# Mutating a minibinder against a Bacteroidota toxin

The target is a toxin from Bacteroidota.

Target sequence: MPTRHEVQRFLDDFFVKYRIFDILFIERKNPKNAETLLRLEISTAKRRQIIEAISTDDYVEGPLADTLYQCGDMWFFGRNYHNHELYIKISMGRVNSNVLCISFHEAERTMEYPFKKSL

Starting binder: NEEDEEFEEKFKLLLELFKRFADRDLGPGGSKKERKKAYKKAYKEARRTISRLRREYRARRRRQ

Folding the sequences together gives this model.
């Protein structure tokens, strides 16, 4: 498992690339992402805002190697949106190209947040 | 002009990112000479990338 500092380093680099190259939302045969946007009435602008607010507290899992798409390591985060817990999978992508959002849908199981502080 | 300022800002951010990658790849044992060479390479690559992005931006704008 990475340290909080390693997660922060990933997010810092991810958001630099995001600003330069923009983010690409991956659509495949699995419609979960689109269904979540429709069901929760999340606009494209709101989706961007939710991703832009990701911090190390939101870390769930990763990095995990992407053996299917050859697009770099996958990093997994969770964000709450109006009492819905969103499962978000992002990647740095290729060196000179877009960052990627591979998953953006409601979590199907309870997620654990190793770096979130207990109150 | 605003386009020039926007792409120069992106260049500065990308150059900083590529320098961090170079430092990571060289590690703490990298010599001053090796670092200078890596940074020159990072500069050239960042400049080429921003030039490409600017051309793509202008091409999209012309189609609209």
């Amino acid at each position: 498992m990475p340290t909080r500092h390693e997660v922060q380093r990933f997010l810092d680099d991810f958001f630099v690339k995001y600003r330069i190259f923009d983010i690409l939302f991956i659509e495949r045969k699995n419609p979960k992402n689109a269904e979540t946007l429709l069901r929760l009435e999340i606009s494209t602008a709101k989706r961007r805002q939710i991703i832009e607010a990701i911090s190390t507290d939101d870390y769930v899992e990763g990095p995990l190697a992407d053996t299917l798409y050859q697009c770099g390591d996958m990093w997994f985060f969770g964000r709450n949106y109006h009492n819905h817990e969103l499962y978000i999978k992002i990647s740095m992508g290729r060196v000179n190209s877009n960052v990627l959002c591979i998953s953006f849908h409601e979590a199907e199981r309870t997620m654990e947040y190793p770096f979130k502080k207990s109150l | 002009n605003e386009e020039d300022e926007e792409f120069e800002e992106k260049f500065k951010l990308l150059l900083e990112l590529f320098k961090r990658f170079a430092d990571r790849d060289l590690g703490p044992g990298g010599s001053k000479k090796e670092r200078k060479k890596a940074y020159k390479k990072a500069y050239k690559e960042a400049r080429r990338t921003i030039s490409r992005l600017r051309r793509e931006y202008r091409a999209r704008r012309r189609r609209q």

All structures and binding effects described here come from computed models of the complex, not from measurements.

1. In the binder's first helix, E9 forms a salt bridge with target R19 and L13 rests against target R19 and I20, while R52 in the second helix hydrogen-bonds to the backbone of target N96. What do E9Q, L13V and R52H do together? The variant ranks far lower than the start and is dropped. It has no reliable placement on the target, so no single cause can be identified, though shorter side chains at 13 and 52 may fail to reach their partners.

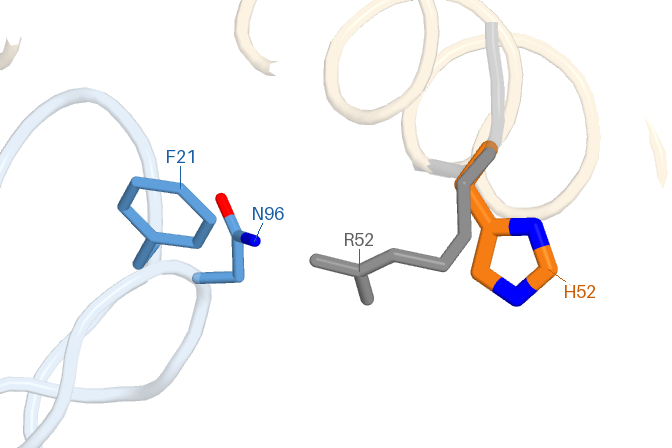
R52H is shown near target F21 and N96, with the old side chain gray, the new one orange and target residues blue. Dashes in these pictures mark polar contacts in a single prediction; the text follows the consensus of the predictions, so the two can differ.

2. Binder K10 lies against target I20, and binder L14 against both I20 and F21. How does the start respond to K10D and L14I? The predicted loss is large, and the binding position becomes uncertain. Aspartate lacks lysine's long hydrocarbon stem and isoleucine branches closer to the backbone than leucine, so either could cover this hydrophobic patch poorly.

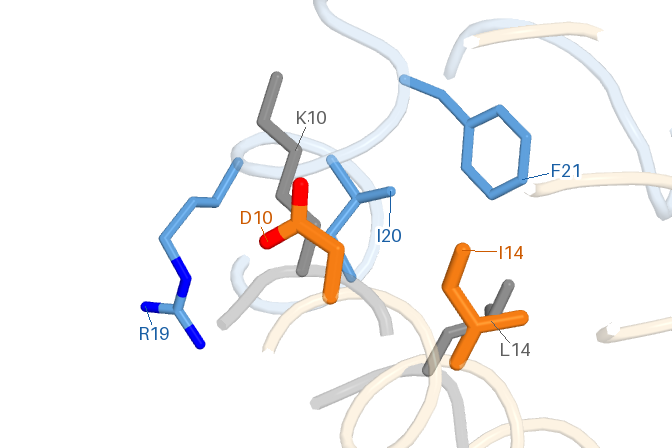
L14I and K10D are shown with target R19, I20 and F21.

3. Binder F18 grazes target V95 and N96, binder F21 grazes target D13, and binder T49 touches target F21 and hydrogen-bonds to N96. What follows from F18K, F21Y and T49L? The ranking hardly moves, so the start is kept. K18 hydrogen-bonds to target N96, L49 leans on that same residue, and Y21 brushes target D13 and M92. The new bond may offset those that binder T49 and R52 no longer make.

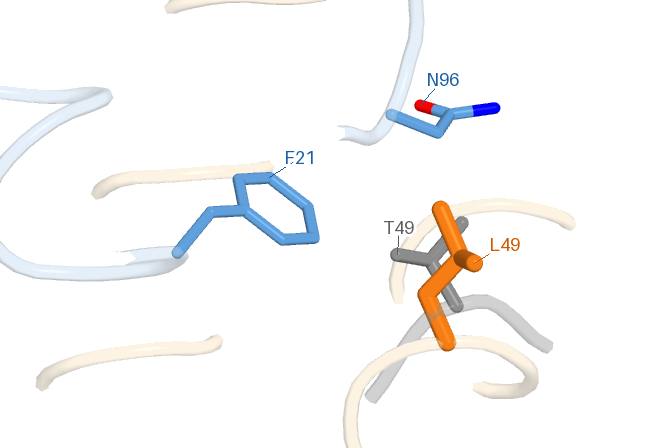
T49L is shown with target F21 and N96.

4. Binder E45 and T49 both hydrogen-bond to N96, in a target loop. What if T49L is paired with E45T? The modelled interface deteriorates sharply, leaving no dependable arrangement. Since L49 is tolerated in variant 3, the likely trouble is removing both polar partners of N96 without supplying another.

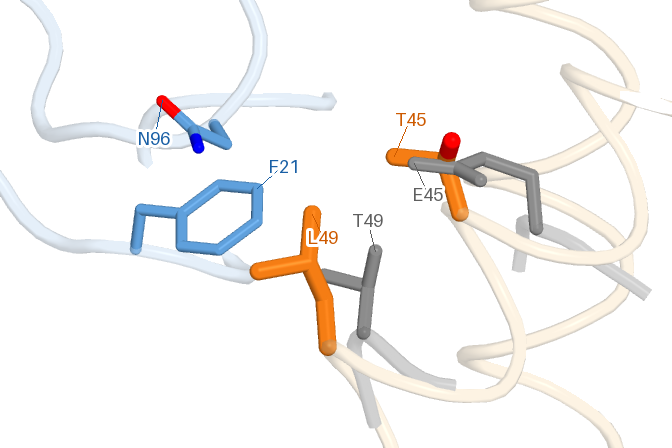
T49L and E45T appear beside target F21 and N96.

5. Binder K44 makes no lasting contact, whereas T49 meets target F21 and N96. How do K44A and T49D fare? They bring a large predicted gain, and this becomes the best design so far. D49 retains threonine's contacts and also packs against target N96, while binder L53, already on target F21, now reaches I20 too. The second helix may sit more snugly, but either mutation could be responsible.

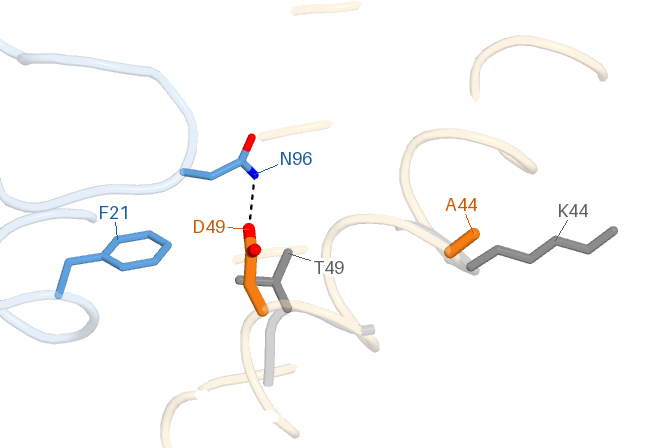
T49D and K44A are shown with target F21 and N96.

6. Binder K12 has no regular partner, and L14 covers target I20 and F21. What happens with K12H and L14H? The pair is predicted to weaken binding greatly, and no trustworthy complex emerges. Placing polar histidine against a hydrophobic patch is a plausible cost, although the change at 12 may contribute.

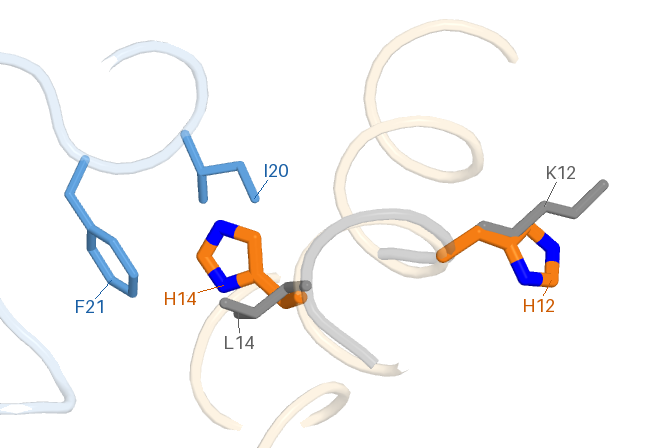
L14H and K12H are laid onto the earlier design's pose beside target I20 and F21.

7. In the best design so far, binder F18 presses on target V95, and binder D49 contacts target F21 and N96. What comes of F18L with the reversion D49T? The modelled interface improves, and both mutations are carried forward. L18 only skims target N96, and T49 sits against target F21 and N96 without the hydrogen bond. Binder K10 gains hydrogen bonds to the backbone of target R19 and I20, and binder L13 gains contact with I20. A smaller residue at 18 may let the first helix settle differently, and aspartate at 49 is evidently dispensable here.

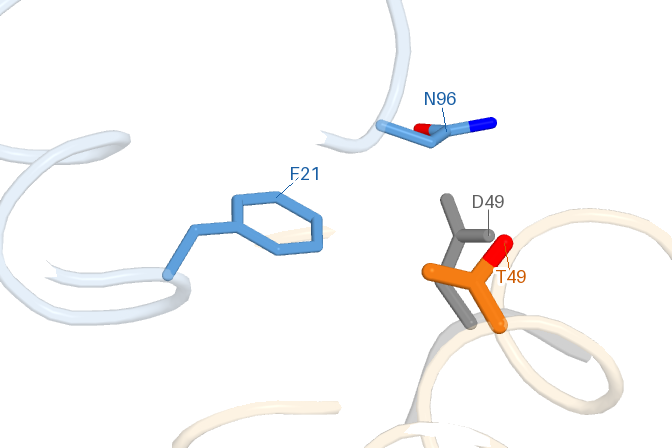
D49T is shown with target F21 and N96.

8. Binder N1 and R35 lack stable contacts, while E45 hydrogen-bonds to target N96. Where do N1S, R35I and E45T leave the design? It ranks lower than the best design so far. T45 scarcely reaches N96, and binder L53 loses target I20. The shortened side chain at 45 is the likeliest cause, in keeping with variant 4.

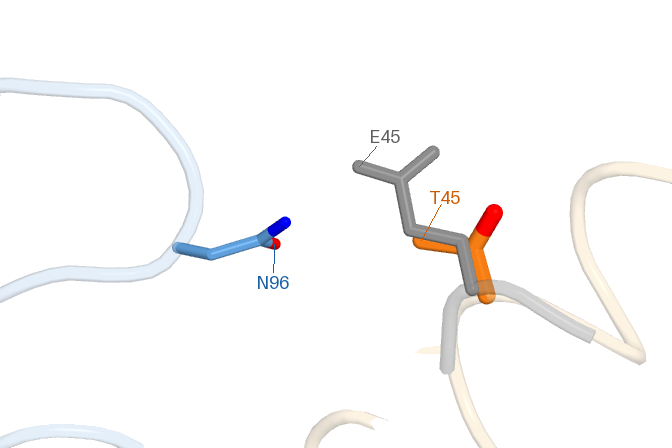
E45T appears beside target N96.

9. Binder R24 forms a salt bridge with target D13 and lies along target R9 despite their shared charge. Binder L14 touches target I20 and F21, and T49 touches target F21 and N96. What is the effect of L14V, R24W and T49N? The modelled interaction gets much weaker, with no well-defined docking. Tryptophan cannot form the salt bridge and valine offers less hydrophobic surface, so several costs may add up.

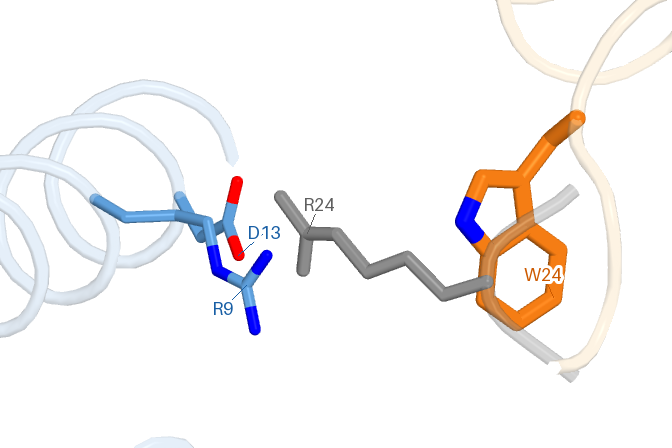
R24W is laid onto the earlier design's pose near target R9 and D13.

10. Binder L14 sits on target I20 and F21, while the binder's own F21 lightly touches target D13 and M92. How do L14H and F21L compare? The result is a predicted loss. H14 keeps target F21 and hydrogen-bonds to N96 but gives up I20, and L21 brushes target V95. Binder L13 picks up target V16, while binder R24 loses target R9 and D13. The new polar contact apparently cannot repay these losses.

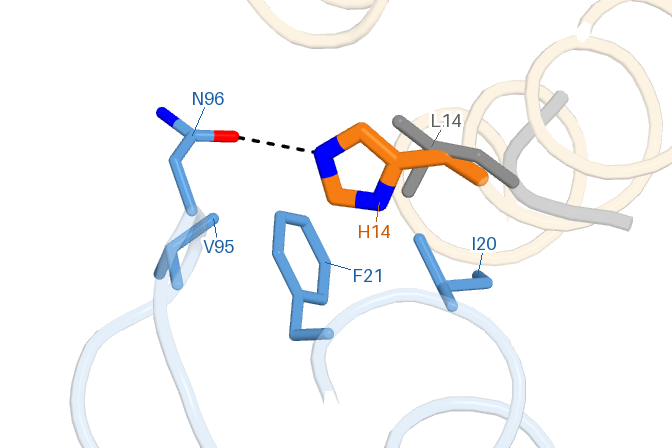
L14H is shown with target I20, F21, V95 and N96.

11. Binder E6 has no steady partner at this stage, whereas K10 lies on target I20 and hydrogen-bonds to the backbone of R19 and I20. What do E6Y and K10Y produce? The variant ranks far lower and cannot be placed with confidence. A rigid ring at 10 probably cannot imitate a flexible lysine reaching for backbone carbonyls, though Y6 may also matter.

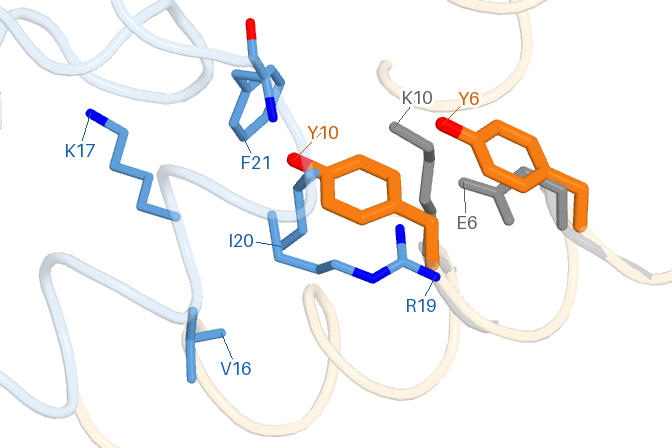
K10Y and E6Y are laid onto the earlier design's pose with target V16, K17, R19, I20 and F21.

12. Binder L17 nestles against target D13, V16 and K17, between binder K10 on target R19 and I20 and binder R24 on target R9 and D13. What about K10W, L17D and R24D? Predicted binding weakens severely, and the models give no credible arrangement. Both aspartates would face acidic D13, so repulsion probably compounds the loss of leucine's packing and lysine's hydrogen bonds.

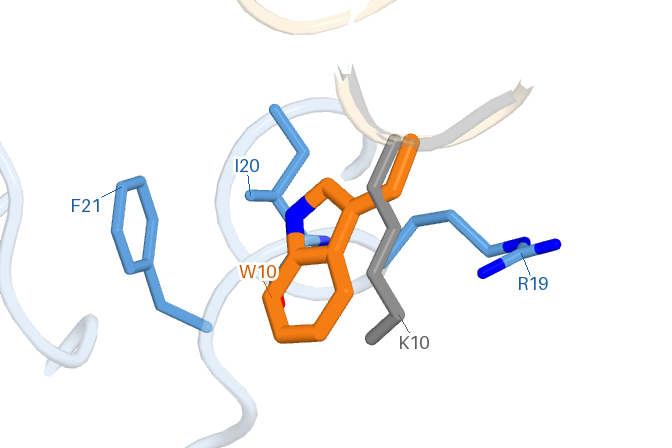
K10W is laid onto the earlier design's pose beside target R19, I20 and F21.

13. Binder K10 bonds to the target backbone beside I20 and F21, the patch that binder L14 covers. How does the design take K10I and L14Y? The modelled interface deteriorates greatly, and its geometry is unresolved. Isoleucine has no side-chain hydrogen-bond donor, and tyrosine may push a hydroxyl into nonpolar surroundings.

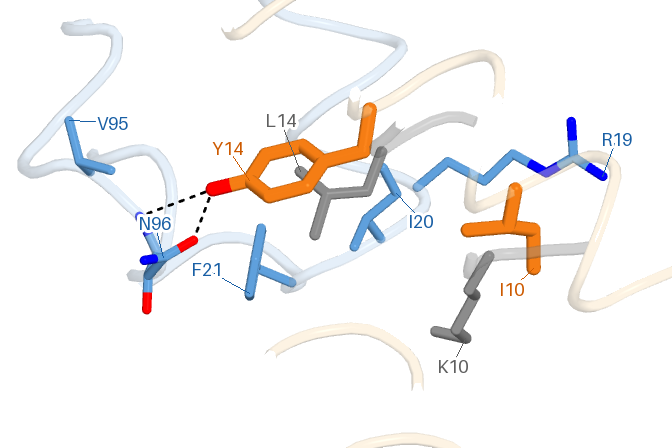
L14Y and K10I are shown with target R19, I20, F21, V95 and N96.

14. Binder R24 pairs with target D13, and binder E45 with target N96. What results from R24E and E45D? There is a large predicted loss. E24 puts negative charge next to D13, and D45 holds no consistent contact. Binder L53 also leaves target I20, and binder R20 approaches the similarly charged target R9. This suggests that charge matters at 24 and length at 45, though their effects cannot be separated.

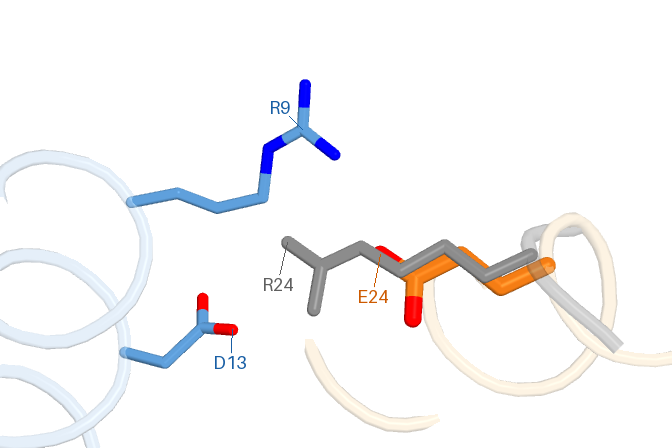
R24E appears with target R9 and D13.

15. Binder N1 has no lasting contact, and L14 meets target I20 and F21. What do N1S and L14F change? Predicted binding is about the same, and neither is adopted here. F14 keeps both partners and adds target N96, and binder F21 settles on target V95, but binder K10 loses its backbone hydrogen bonds. The patch seems to accept a larger hydrophobe, with extra packing perhaps balancing the lost bonds.

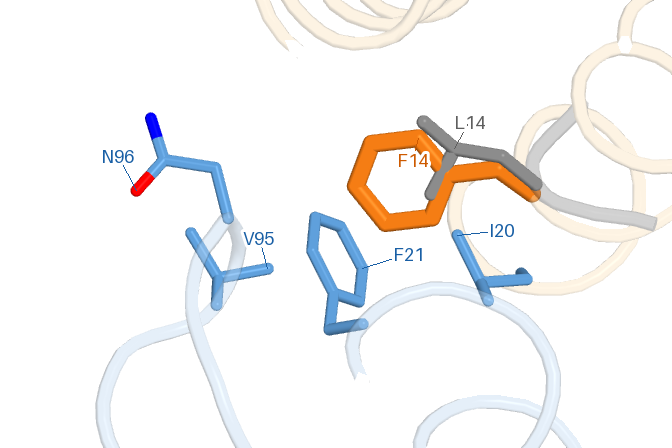
L14F is shown with target I20, F21, V95 and N96.

16. Binder K10 engages target R19 and I20, while binder R24 engages target R9 and D13. How do K10I and R24K perform? The modelled interaction gets far weaker, with no convincing binding position. Because K24 preserves the positive charge, suspicion falls mainly on losing K10, although arginine's reach could count too.

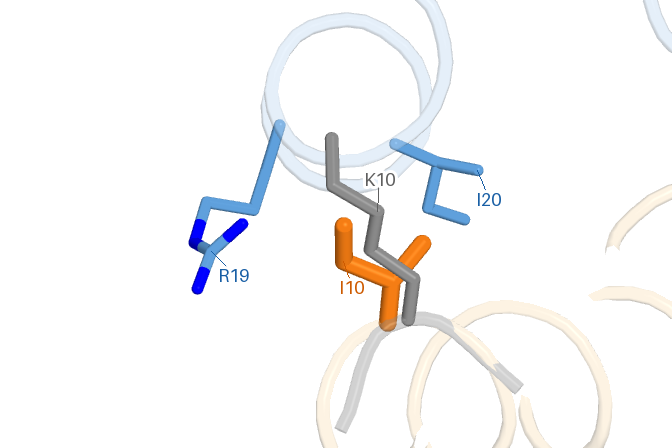
K10I is laid onto the earlier design's pose near target R19 and I20.

17. Binder E45 hydrogen-bonds to target N96, and binder T49 fits against target F21 and N96. What happens under E45T and T49S? The variant ranks much lower. S49 touches and hydrogen-bonds to N96 but loses target F21, and T45 only grazes N96. Binder L17 also loses target V16, and binder R24 loses target R9 and D13. Trimming both side chains may shift the whole binder.

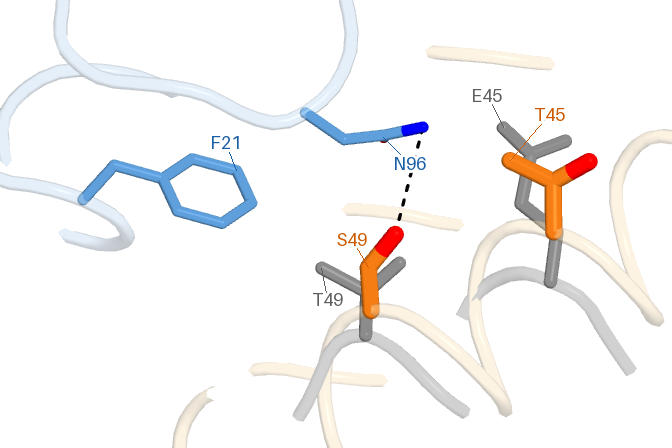
T49S and E45T appear beside target F21 and N96.

18. Binder E9 now makes only glancing contact with target R19, and binder N1 and D25 have no stable partners. What do N1S, E9L and D25R bring? They are predicted to strengthen binding, giving a new best design so far. L9 still only grazes R19, S1 and R25 find no partners, and binder K10 loses its bond to the R19 backbone. The contacts do not explain the gain.

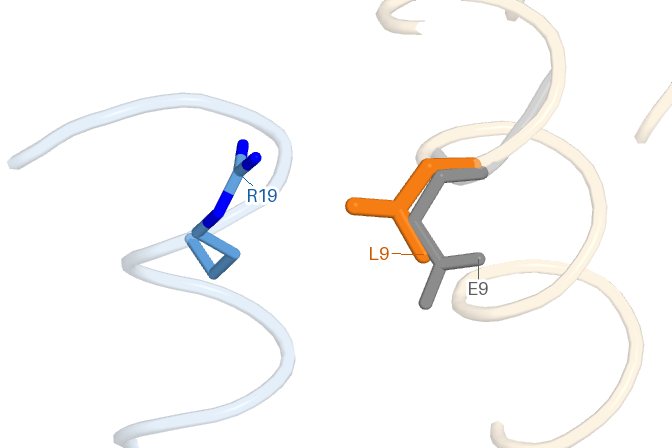
E9L is shown with target R19.

19. Binder E6 now forms a salt bridge with target R19, and binder F21 skims target D13 and M92. Where do E6Y and F21N lead? The modelled interface deteriorates markedly, and both are discarded. Y6 has no persistent contact, and N21 just brushes D13. Binder K10 regains its bond to the R19 backbone and avoids that residue's charge, but this seems too little to offset losing the salt bridge, the aromatic ring or both.

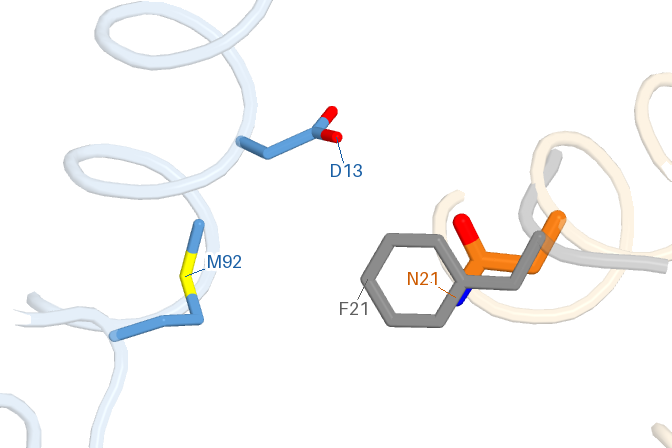
F21N is shown with target D13 and M92.

The best design overall is variant 18, which carries N1S, E9L, F18L, D25R and K44A. It ranks far higher than the start, and its interface is predicted with confidence.

Final binder: SEEDEEFELKFKLLLELLKRFADRRLGPGGSKKERKKAYKKAYAEARRTISRLRREYRARRRRQ

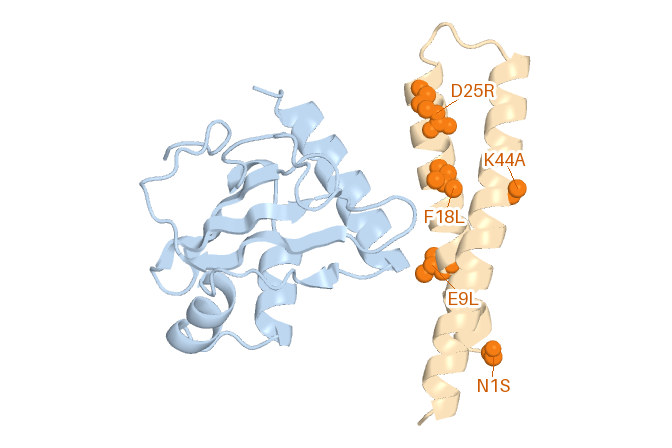
The final complex is shown with the target pale blue, the binder pale orange and side chains that differ from the start as orange spheres.

The predictions favor a hydrophobic centre, with binder L13, L14, L17 and L53 covering target V16, I20 and F21. Phenylalanine is also tolerated at 14. Around that centre they favor long, charged side chains on the binder: E6 for target R19, K10 for the side chain and backbone of target I20, R20 and R24 for target D13, and E45 and R52 for target N96. At binder position 49, threonine and aspartate can each touch both target F21 and N96.

The retained mutations all lie outside these main contacts, so the predictions favor preserving them while varying the periphery. The changes to avoid are replacing binder K10 or R24, putting tyrosine at 6, shortening E45, placing polar or beta-branched residues at 14, and facing target D13 with acidic residues. Each of these is an inference, since every variant combines several mutations.